# Side-chain changes in a nanobody modelled against a ribonuclease H

The nanobody covered a surface of strands and neighbouring loops on ribonuclease H from *Tieghemiomyces parasiticus*. This surface combined exposed backbone, small nonpolar side chains and charged residues, and the binder met it with both its complementarity-determining regions (CDRs) and its framework.

Target sequence: MGNTKGYYRPRALTSAPKTLQVVYTDGMALRNGQADASGGVGVYFGPGDSRNISEPLKGARQTNQRAGLEAIKRAVESTPRNVPLRVRTDSSYAVGGLSDWGDRWESNGWTNSRGQPVANKDLFKEIGGLVKERTAPTTFEHVYAHRGSYGNQQAGNLARRGA

Starting binder: QVQLVETGGGLVQAGGSLRLSCAASGSISGLQLMGWFRQAPGKEREFVATIQISSGRTYYADSVKGRFTISRDNGKNMVYLQMHSLKPEDTAIYYCAAFGVVVTASGNPEDYWGQGTQVTVSS

Backbone model:
């Protein structure tokens, strides 16, 4: 009790605190890279939360990167503006784009290190705009897909069902 | 393995000021967000003020905007909460918190919390 740090180290089944929201997101594309690829979007707020999402990825481009970004977009849209939000994803691509690389891309006209347009810049710009309108912080945190995180497994299940 | 230690709490009259300090030590590389949360008796812990480590952008709960200021001293790994115009409803235990990428066996990021410092605002 007295020496316990990280009180916020939740059990896999506990919901986020009322004044701080943790949301797990995942996106996947069945047959990714093929003509008949089918993407799914998964968003997990907690057990039985009415905001949980399991839906097909919409649009012509059916990739796992787009499904992951769409899941993140939906998580941000579904969280009140004034509640601190921690979005967890196993996509280092999404975390890098939203946390570390986005400001650089805005300053350089959305151009990657090879001098080409940033892939999926439409979704990155949409998410960035949503975050800028929030009055509480938003963080994007990488979690490891193979480490048994219950929340990440639930988001993955939702994404698979949506695909 | 981040350790957070709060200081600066105490008893103050309504309308008064206090400055809270949070010293961070340990494996602090990779932290994304630091800040202050508070918990009044019988209530859940609530967001007060945070600062984004990479950008320096600050965020405040509506109830404290204009009265509280969060700042950071990167050279000393210190985060401060300057509180002005204190009200009895600001009475709470104030916790320093840090969030970010965590090296753990659990596979989830860990949140780090201090033990808290009491702020009591008398009417």
């Amino acid at each position: 009790m007295g020496n316990t740090k990280g009180y916020y180290r939740p059990r896999a089944l506990t919901s986020a605190p009322k004044t701080l929201q943790v949301v797990y997101t995942d996106g996947m594309a069945l047959r990714n890279g093929q003509a008949d690829a089918s993407g799914g979007v998964g968003v997990y707020f907690g057990p039985g939360d009415s905001r949980n999402i399991s839906e097909p990825l919409k649009g012509a481009r059916q990739t796992n990167q787009r499904a992951g970004l769409e899941a993140i977009k939906r998580a941000v849209e579904s969280t009140p503006r004034n509640v601190p939000l921690r979005v967890r994803t196993d996509s280092s691509y999404a975390v890098g784009g939203l946390s570390d690389w986005g400001d650089r891309w805005e300053s350089n006209g959305w151009t990657n290190s090879r001098g080409q347009p940033v892939a999926n810049k439409d979704l990155f710009k949409e998410i960035g705009g949503l975050v800028k309108e929030r009055t509480a912080p938003t963080t994007f945190e990488h979690v490891y897909a193979h480490r048994g995180s219950y929340g990440n497994q639930q988001a993955g299940n939702l994404a698979r069902r949506g695909a | 393995q981040v350790q957070l230690v709060e200081t600066g709490g105490g008893l103050v009259q309504a309308g008064g000021s206090l400055r809270l300090s949070c010293a961070a030590s340990g494996s602090i590389s990779g932290l994304q967000l630091m800040g202050w949360f508070r918990q009044a008796p019988g209530k859940e812990r609530e967001f007060v003020a945070t600062i984004q480590i990479s950008s320096g952008r600050t965020y405040y709960a509506d109830s404290v905007k204009g009265r509280f200021t969060i700042s950071r001293d990167n050279g000393k790994n210190m985060v401060y909460l300057q509180m002005h115009s204190l009200k009895p409803e600001d009475t709470a235990i104030y916790y320093c918190a840090a969030f970010g990428v965590v090296v753990t066996a659990s596979g989830n990021p860990e949140d780090y919390w201090g033990q808290g410092t009491q702020v009591t605002v008398s009417s």

Binding was never measured; all structures and outcomes here came from computational prediction. Residues are numbered sequentially along each chain, without an antibody numbering scheme. Each round made one change to the binder and was compared with the working design, the best obtained up to that point.

## 1. Round 1: L33R

Put simply, L33R was predicted to make the binder hold the target far less tightly. In CDR1, L33 had rested against target P137 and T139, whereas the arginine variant could not be placed reliably. A long, charged side chain probably suited this small, largely nonpolar patch poorly.

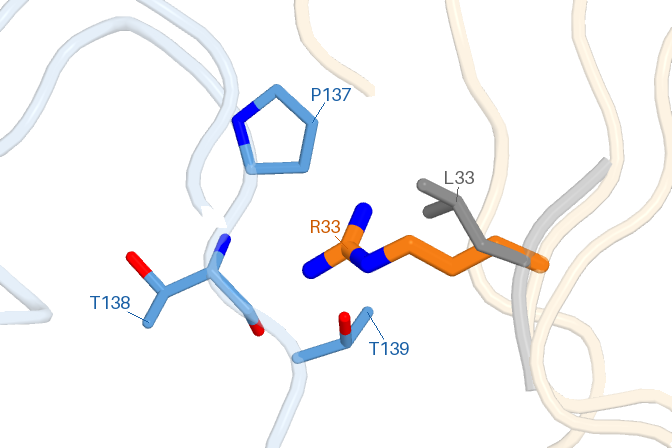
L33R near target P137, T138 and T139, with the old side chain gray, the new one orange and target residues blue. These views use one predicted model apiece and draw its polar contacts as dashes; the discussion ignores those that don't recur across predictions.

## 2. Round 2: G100S

All told, the G100S variant was predicted to bind much more weakly. G100 in CDR3 had only grazed target R86 and E141, and serine left the complex without a dependable arrangement. Such faint contacts did not explain the loss, although the loop may have needed glycine's compactness or backbone freedom.

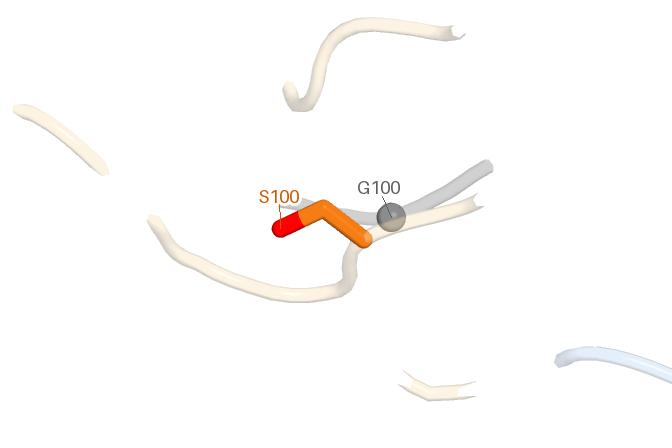
The G100S change in the binder.

## 3. Round 3: N108S

As for N108S, the binder ended up binding far worse in the model. N108 in CDR3 had formed a hydrogen bond with target S149; with serine, no convincing complex emerged. Serine can also form hydrogen bonds, but it may have been too short to reach this partner.

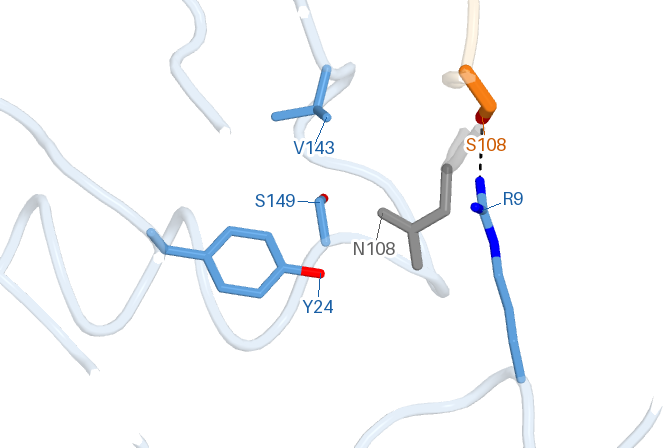
N108S with target R9, Y24, V143 and S149.

## 4. Round 4: E110D

With E110D, the binder was expected to bind much more loosely. E110 in CDR3 had formed a salt bridge with target R9, and the variant's position on the target became uncertain. Aspartate retains the charge but is one methylene shorter, which suggested that reach or geometry mattered.

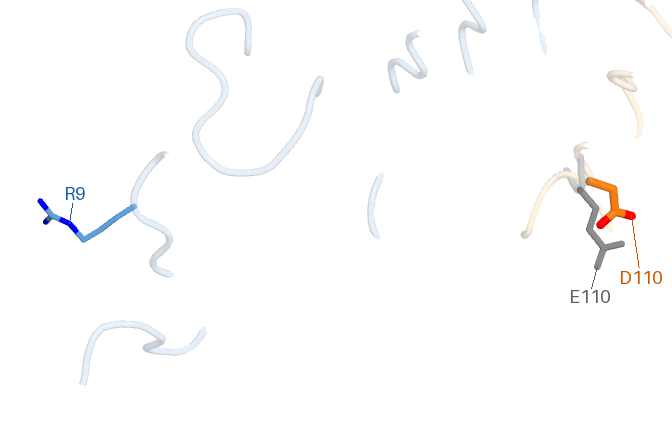
E110D beside target R9.

## 5. Round 5: Y59Q

The next change was Y59Q, and the computed outcome was a steep decline in binding. The ring of Y59 in CDR2 had lain against target A136 and P137, while glutamine gave no trustworthy complex. Aromatic rings pack well on proline, and a flexible amide was probably a poor replacement.

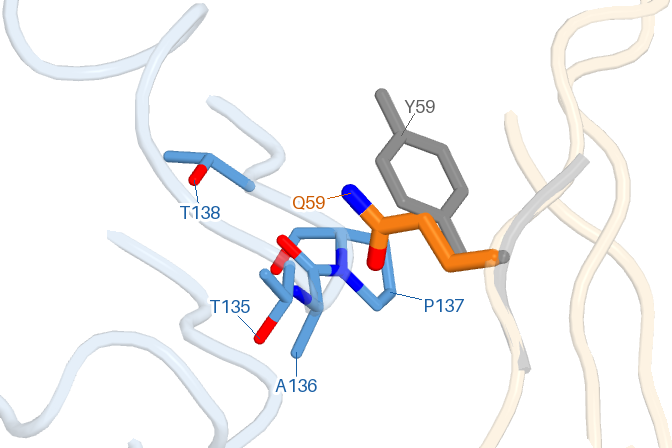
Y59Q alongside target T135, A136, P137 and T138.

## 6. Round 6: N108E

In terms of predicted binding, N108E was an improvement over the working design. Like asparagine, glutamate hydrogen-bonded to target S149, but it added a hydrogen bond to Y24, packing against both residues and a salt bridge with R88. Its length and negative charge appeared to suit a site offering hydroxyl donors beside an arginine. N108E was carried forward.

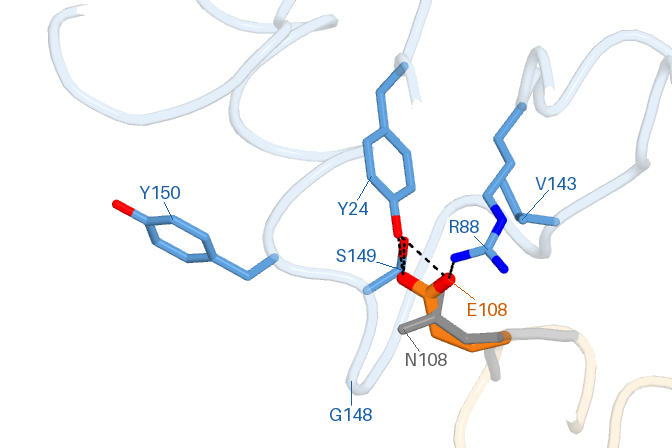
N108E among target Y24, R88, V143 and S149.

## 7. Round 7: E108A

Put simply, E108A made the modelled binder stick far less tightly. Alanine removed the carboxylate that had engaged target Y24, R88 and S149, and no reliable binding mode remained. This supported the view that those polar interactions helped anchor CDR3.

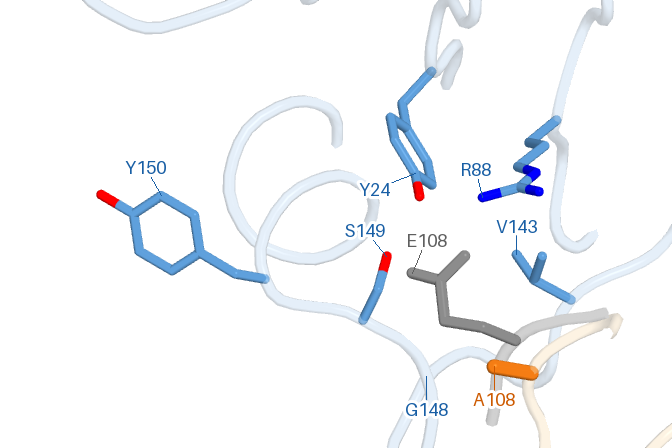
E108A with target Y24, R88, V143 and S149.

## 8. Round 8: E108T

All told, the E108T variant bound more weakly in the prediction. Threonine only brushed target R88 and S149, losing glutamate's hydrogen bonds and salt bridge. The binder shifted, and the backbone of its A105 gained a hydrogen bond to target R147, which did not make up the difference. A short, neutral side chain again seemed inadequate, so E108 stayed.

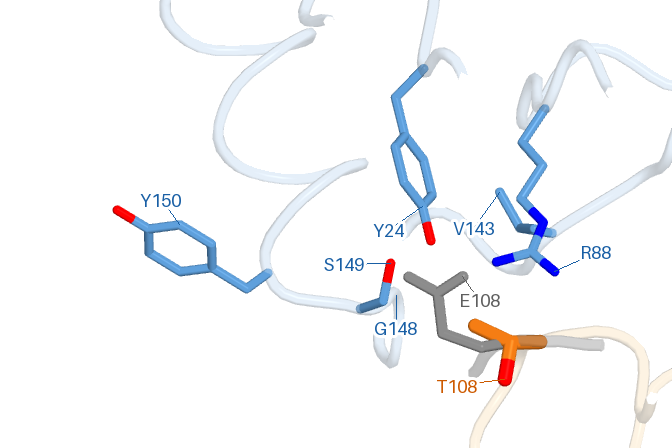
E108T near target Y24, R88, V143 and S149.

## 9. Round 9: V103I

As for V103I, predicted binding ended up about as good as before. V103 in CDR3 had packed against target Y144, and isoleucine touched V143 as well. The slightly larger nonpolar contact brought no evident benefit, and the change was not retained.

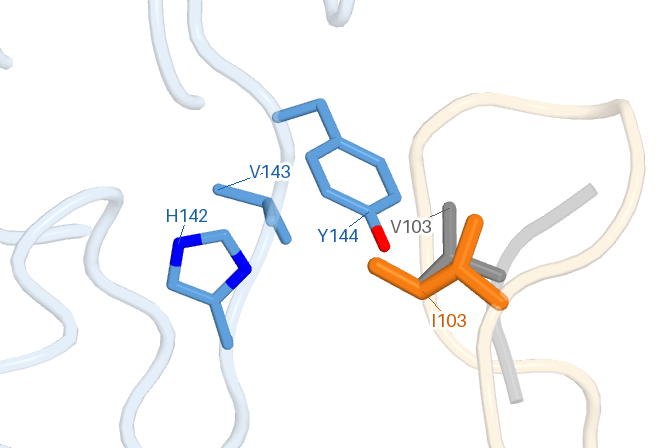
V103I beside target H142, V143 and Y144.

## 10. Round 10: P109A

With P109A, the binder was expected to bind much like the working design. P109 in CDR3 had packed against target R88, E141 and V143; alanine kept only E141. The binder also shifted, losing the backbone hydrogen bond between its G107 and target Y144 and the contacts of its E108 with target Y24. The contacts did not explain why these losses cost so little. P109 was kept.

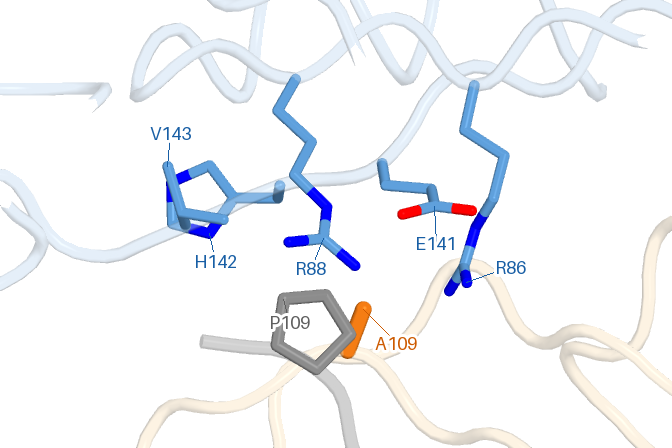
P109A with target R86, R88, E141, H142 and V143.

## 11. Round 11: G107S

The change G107S followed, and the outcome was a sharp fall in predicted binding. G107 in CDR3 had shared a backbone-to-backbone hydrogen bond with target Y144, and the serine variant found no secure placement. Serine has the same backbone groups, so its side chain may have crowded the contact or disfavored a conformation open to glycine.

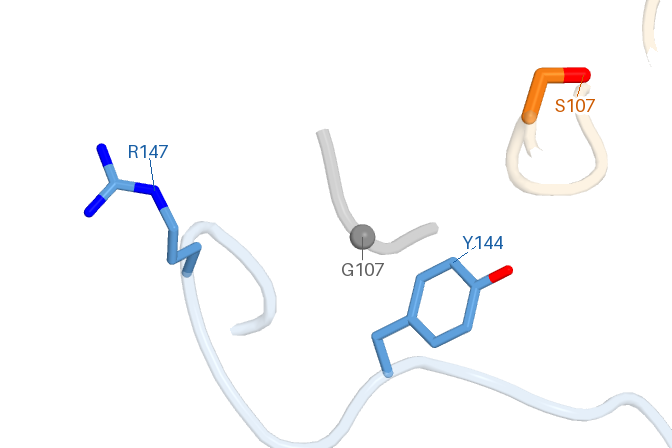
G107S near target Y144 and R147.

## 12. Round 12: L33D

In terms of modelled binding, L33D was a large step backward. Leucine had packed against target P137, and aspartate yielded no credible complex. Since both charges had now fared badly here, the likeliest reading was that this position needed nonpolar packing.

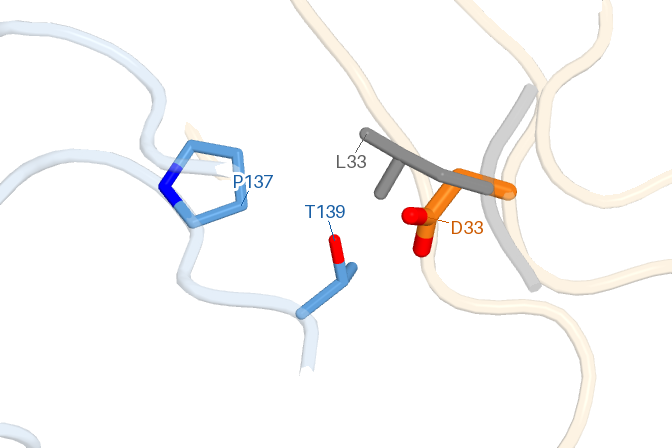
L33D beside target P137 and T139.

## 13. Round 13: F99Y

Put simply, F99Y was predicted to loosen the binder's hold greatly. F99 in CDR3 had sat against target L20 and R86, but the tyrosine variant could not be positioned with confidence. The residues differ only by a hydroxyl, which may have lacked either room or a hydrogen-bonding partner.

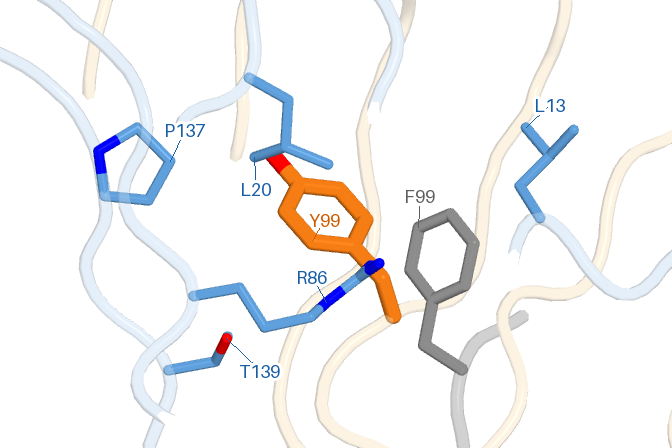
F99Y among target L13, L20, R86, P137 and T139.

## 14. Round 14: D111L

All told, the D111L variant was computed to bind far more weakly. D111 in CDR3 had formed a salt bridge with target R86, and leucine left the binding mode unresolved. The change probably deprived the arginine of its counter-charge while placing a nonpolar group beside it.

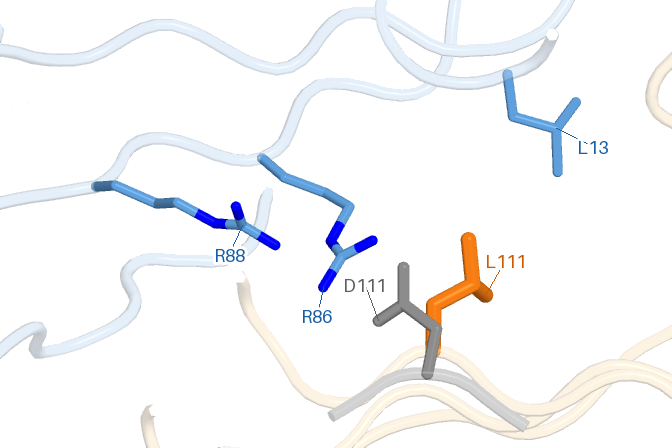
D111L with target L13, R86 and R88.

## 15. Round 15: Y59N

As for Y59N, the binder ended up with much worse predicted binding. Asparagine replaced the ring that had covered target A136 and P137, and no well-defined complex resulted. Neither amide had substituted for tyrosine, consistent with a need for a broad packing surface.

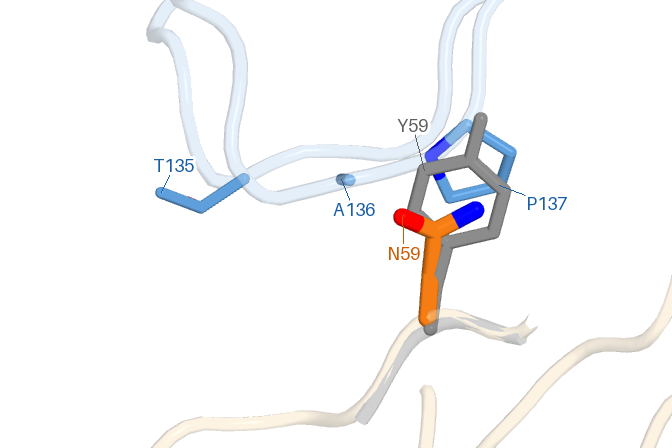
Y59N alongside target T135, A136 and P137.

## 16. Round 16: S54R

With S54R, the binder was predicted to bind more tightly. S54 in CDR2 had made no persistent contact, whereas arginine formed a salt bridge with D100 on a target helix. Binder P109 lost its packing against target V143, but the new charge pair apparently outweighed this. S54R joined N108E in the working design.

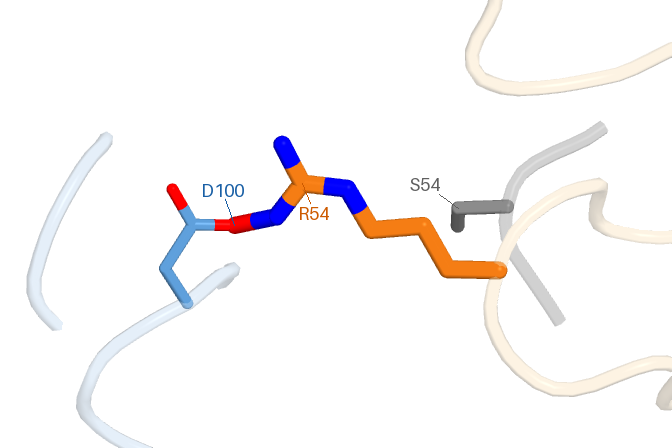
S54R beside target D100.

## 17. Round 17: P109Q

The next change, P109Q, produced a large decline in computed binding. Proline had by now only skimmed target R88, E141, H142 and V143. Glutamine packed against E141 and hydrogen-bonded to the H142 backbone, but binder V103 and G107 lost their contacts with target Y144, and binder E108 lost its hydrogen bond to target Y24. Alanine had tolerated some of the same losses, so the explanation was incomplete; the longer side chain may have displaced more of the loop.

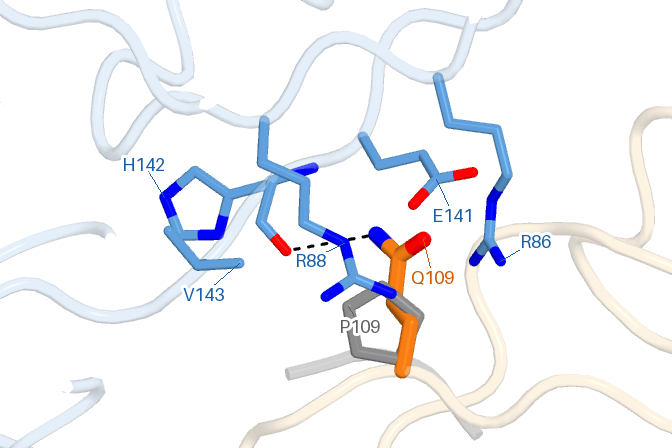
P109Q with target R86, R88, E141, H142 and V143.

## 18. Round 18: V103K

In terms of predicted binding, V103K was a gain over the working design. Valine had packed against target Y144, whereas lysine lay along H142, V143 and Y144, although binder E108 lost some packing against V143. Lysine showed no salt bridge, and isoleucine's added contact had not helped, so the benefit may have come from the longer chain reaching H142. V103K was retained.

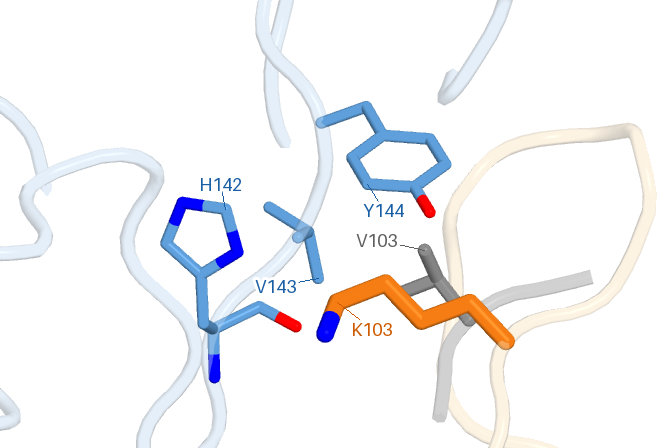
V103K near target H142, V143 and Y144.

## The final design and the target's preferences

The best design combined N108E, S54R and V103K. It was predicted to bind far better than the starting nanobody, and its interface was modelled with confidence.

Final binder: QVQLVETGGGLVQAGGSLRLSCAASGSISGLQLMGWFRQAPGKEREFVATIQIRSGRTYYADSVKGRFTISRDNGKNMVYLQMHSLKPEDTAIYYCAAFGVVKTASGEPEDYWGQGTQVTVSS

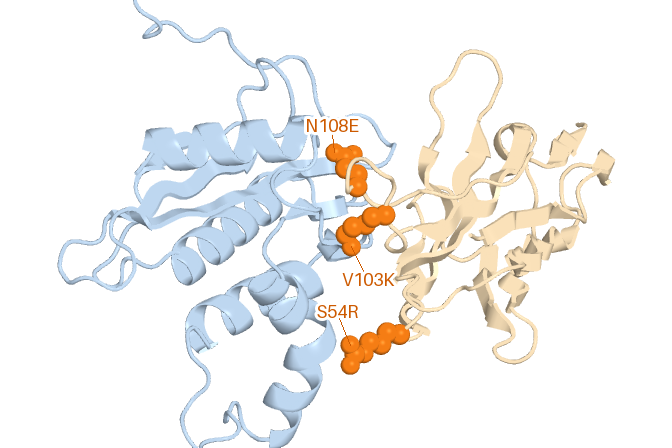
The final complex, with the target pale blue, the binder pale orange and side chains that differ from the start shown as orange spheres.

The predictions favored nonpolar packing around target P137, supplied by binder L33 and Y59, and an unsubstituted aromatic ring at F99 against target L20 and R86. Binder F37, F47 and T50 added packing, while Q32 and Q52 hydrogen-bonded to the target backbone, but these positions were not varied.

Charged side chains were favored where they could reach a complementary partner. Binder E108 engaged target R88, Y24 and S149, and D111 paired with target R86. In the final model, binder R54 reached target D100, D103 and the S99 backbone. Binder position 110 preferred glutamate to aspartate, although its salt bridge with target R9 was not among the final contacts. Within CDR3, the models also favored lysine at 103 along target H142 to Y144, glycine at 100 and 107, and proline or alanine at 109.

On these predictions, a binder should avoid charge at 33, amides in place of the ring at 59, an added hydroxyl at 99, serine in place of either glycine, short neutral residues at 108, glutamine at 109 and loss of the acid at 111.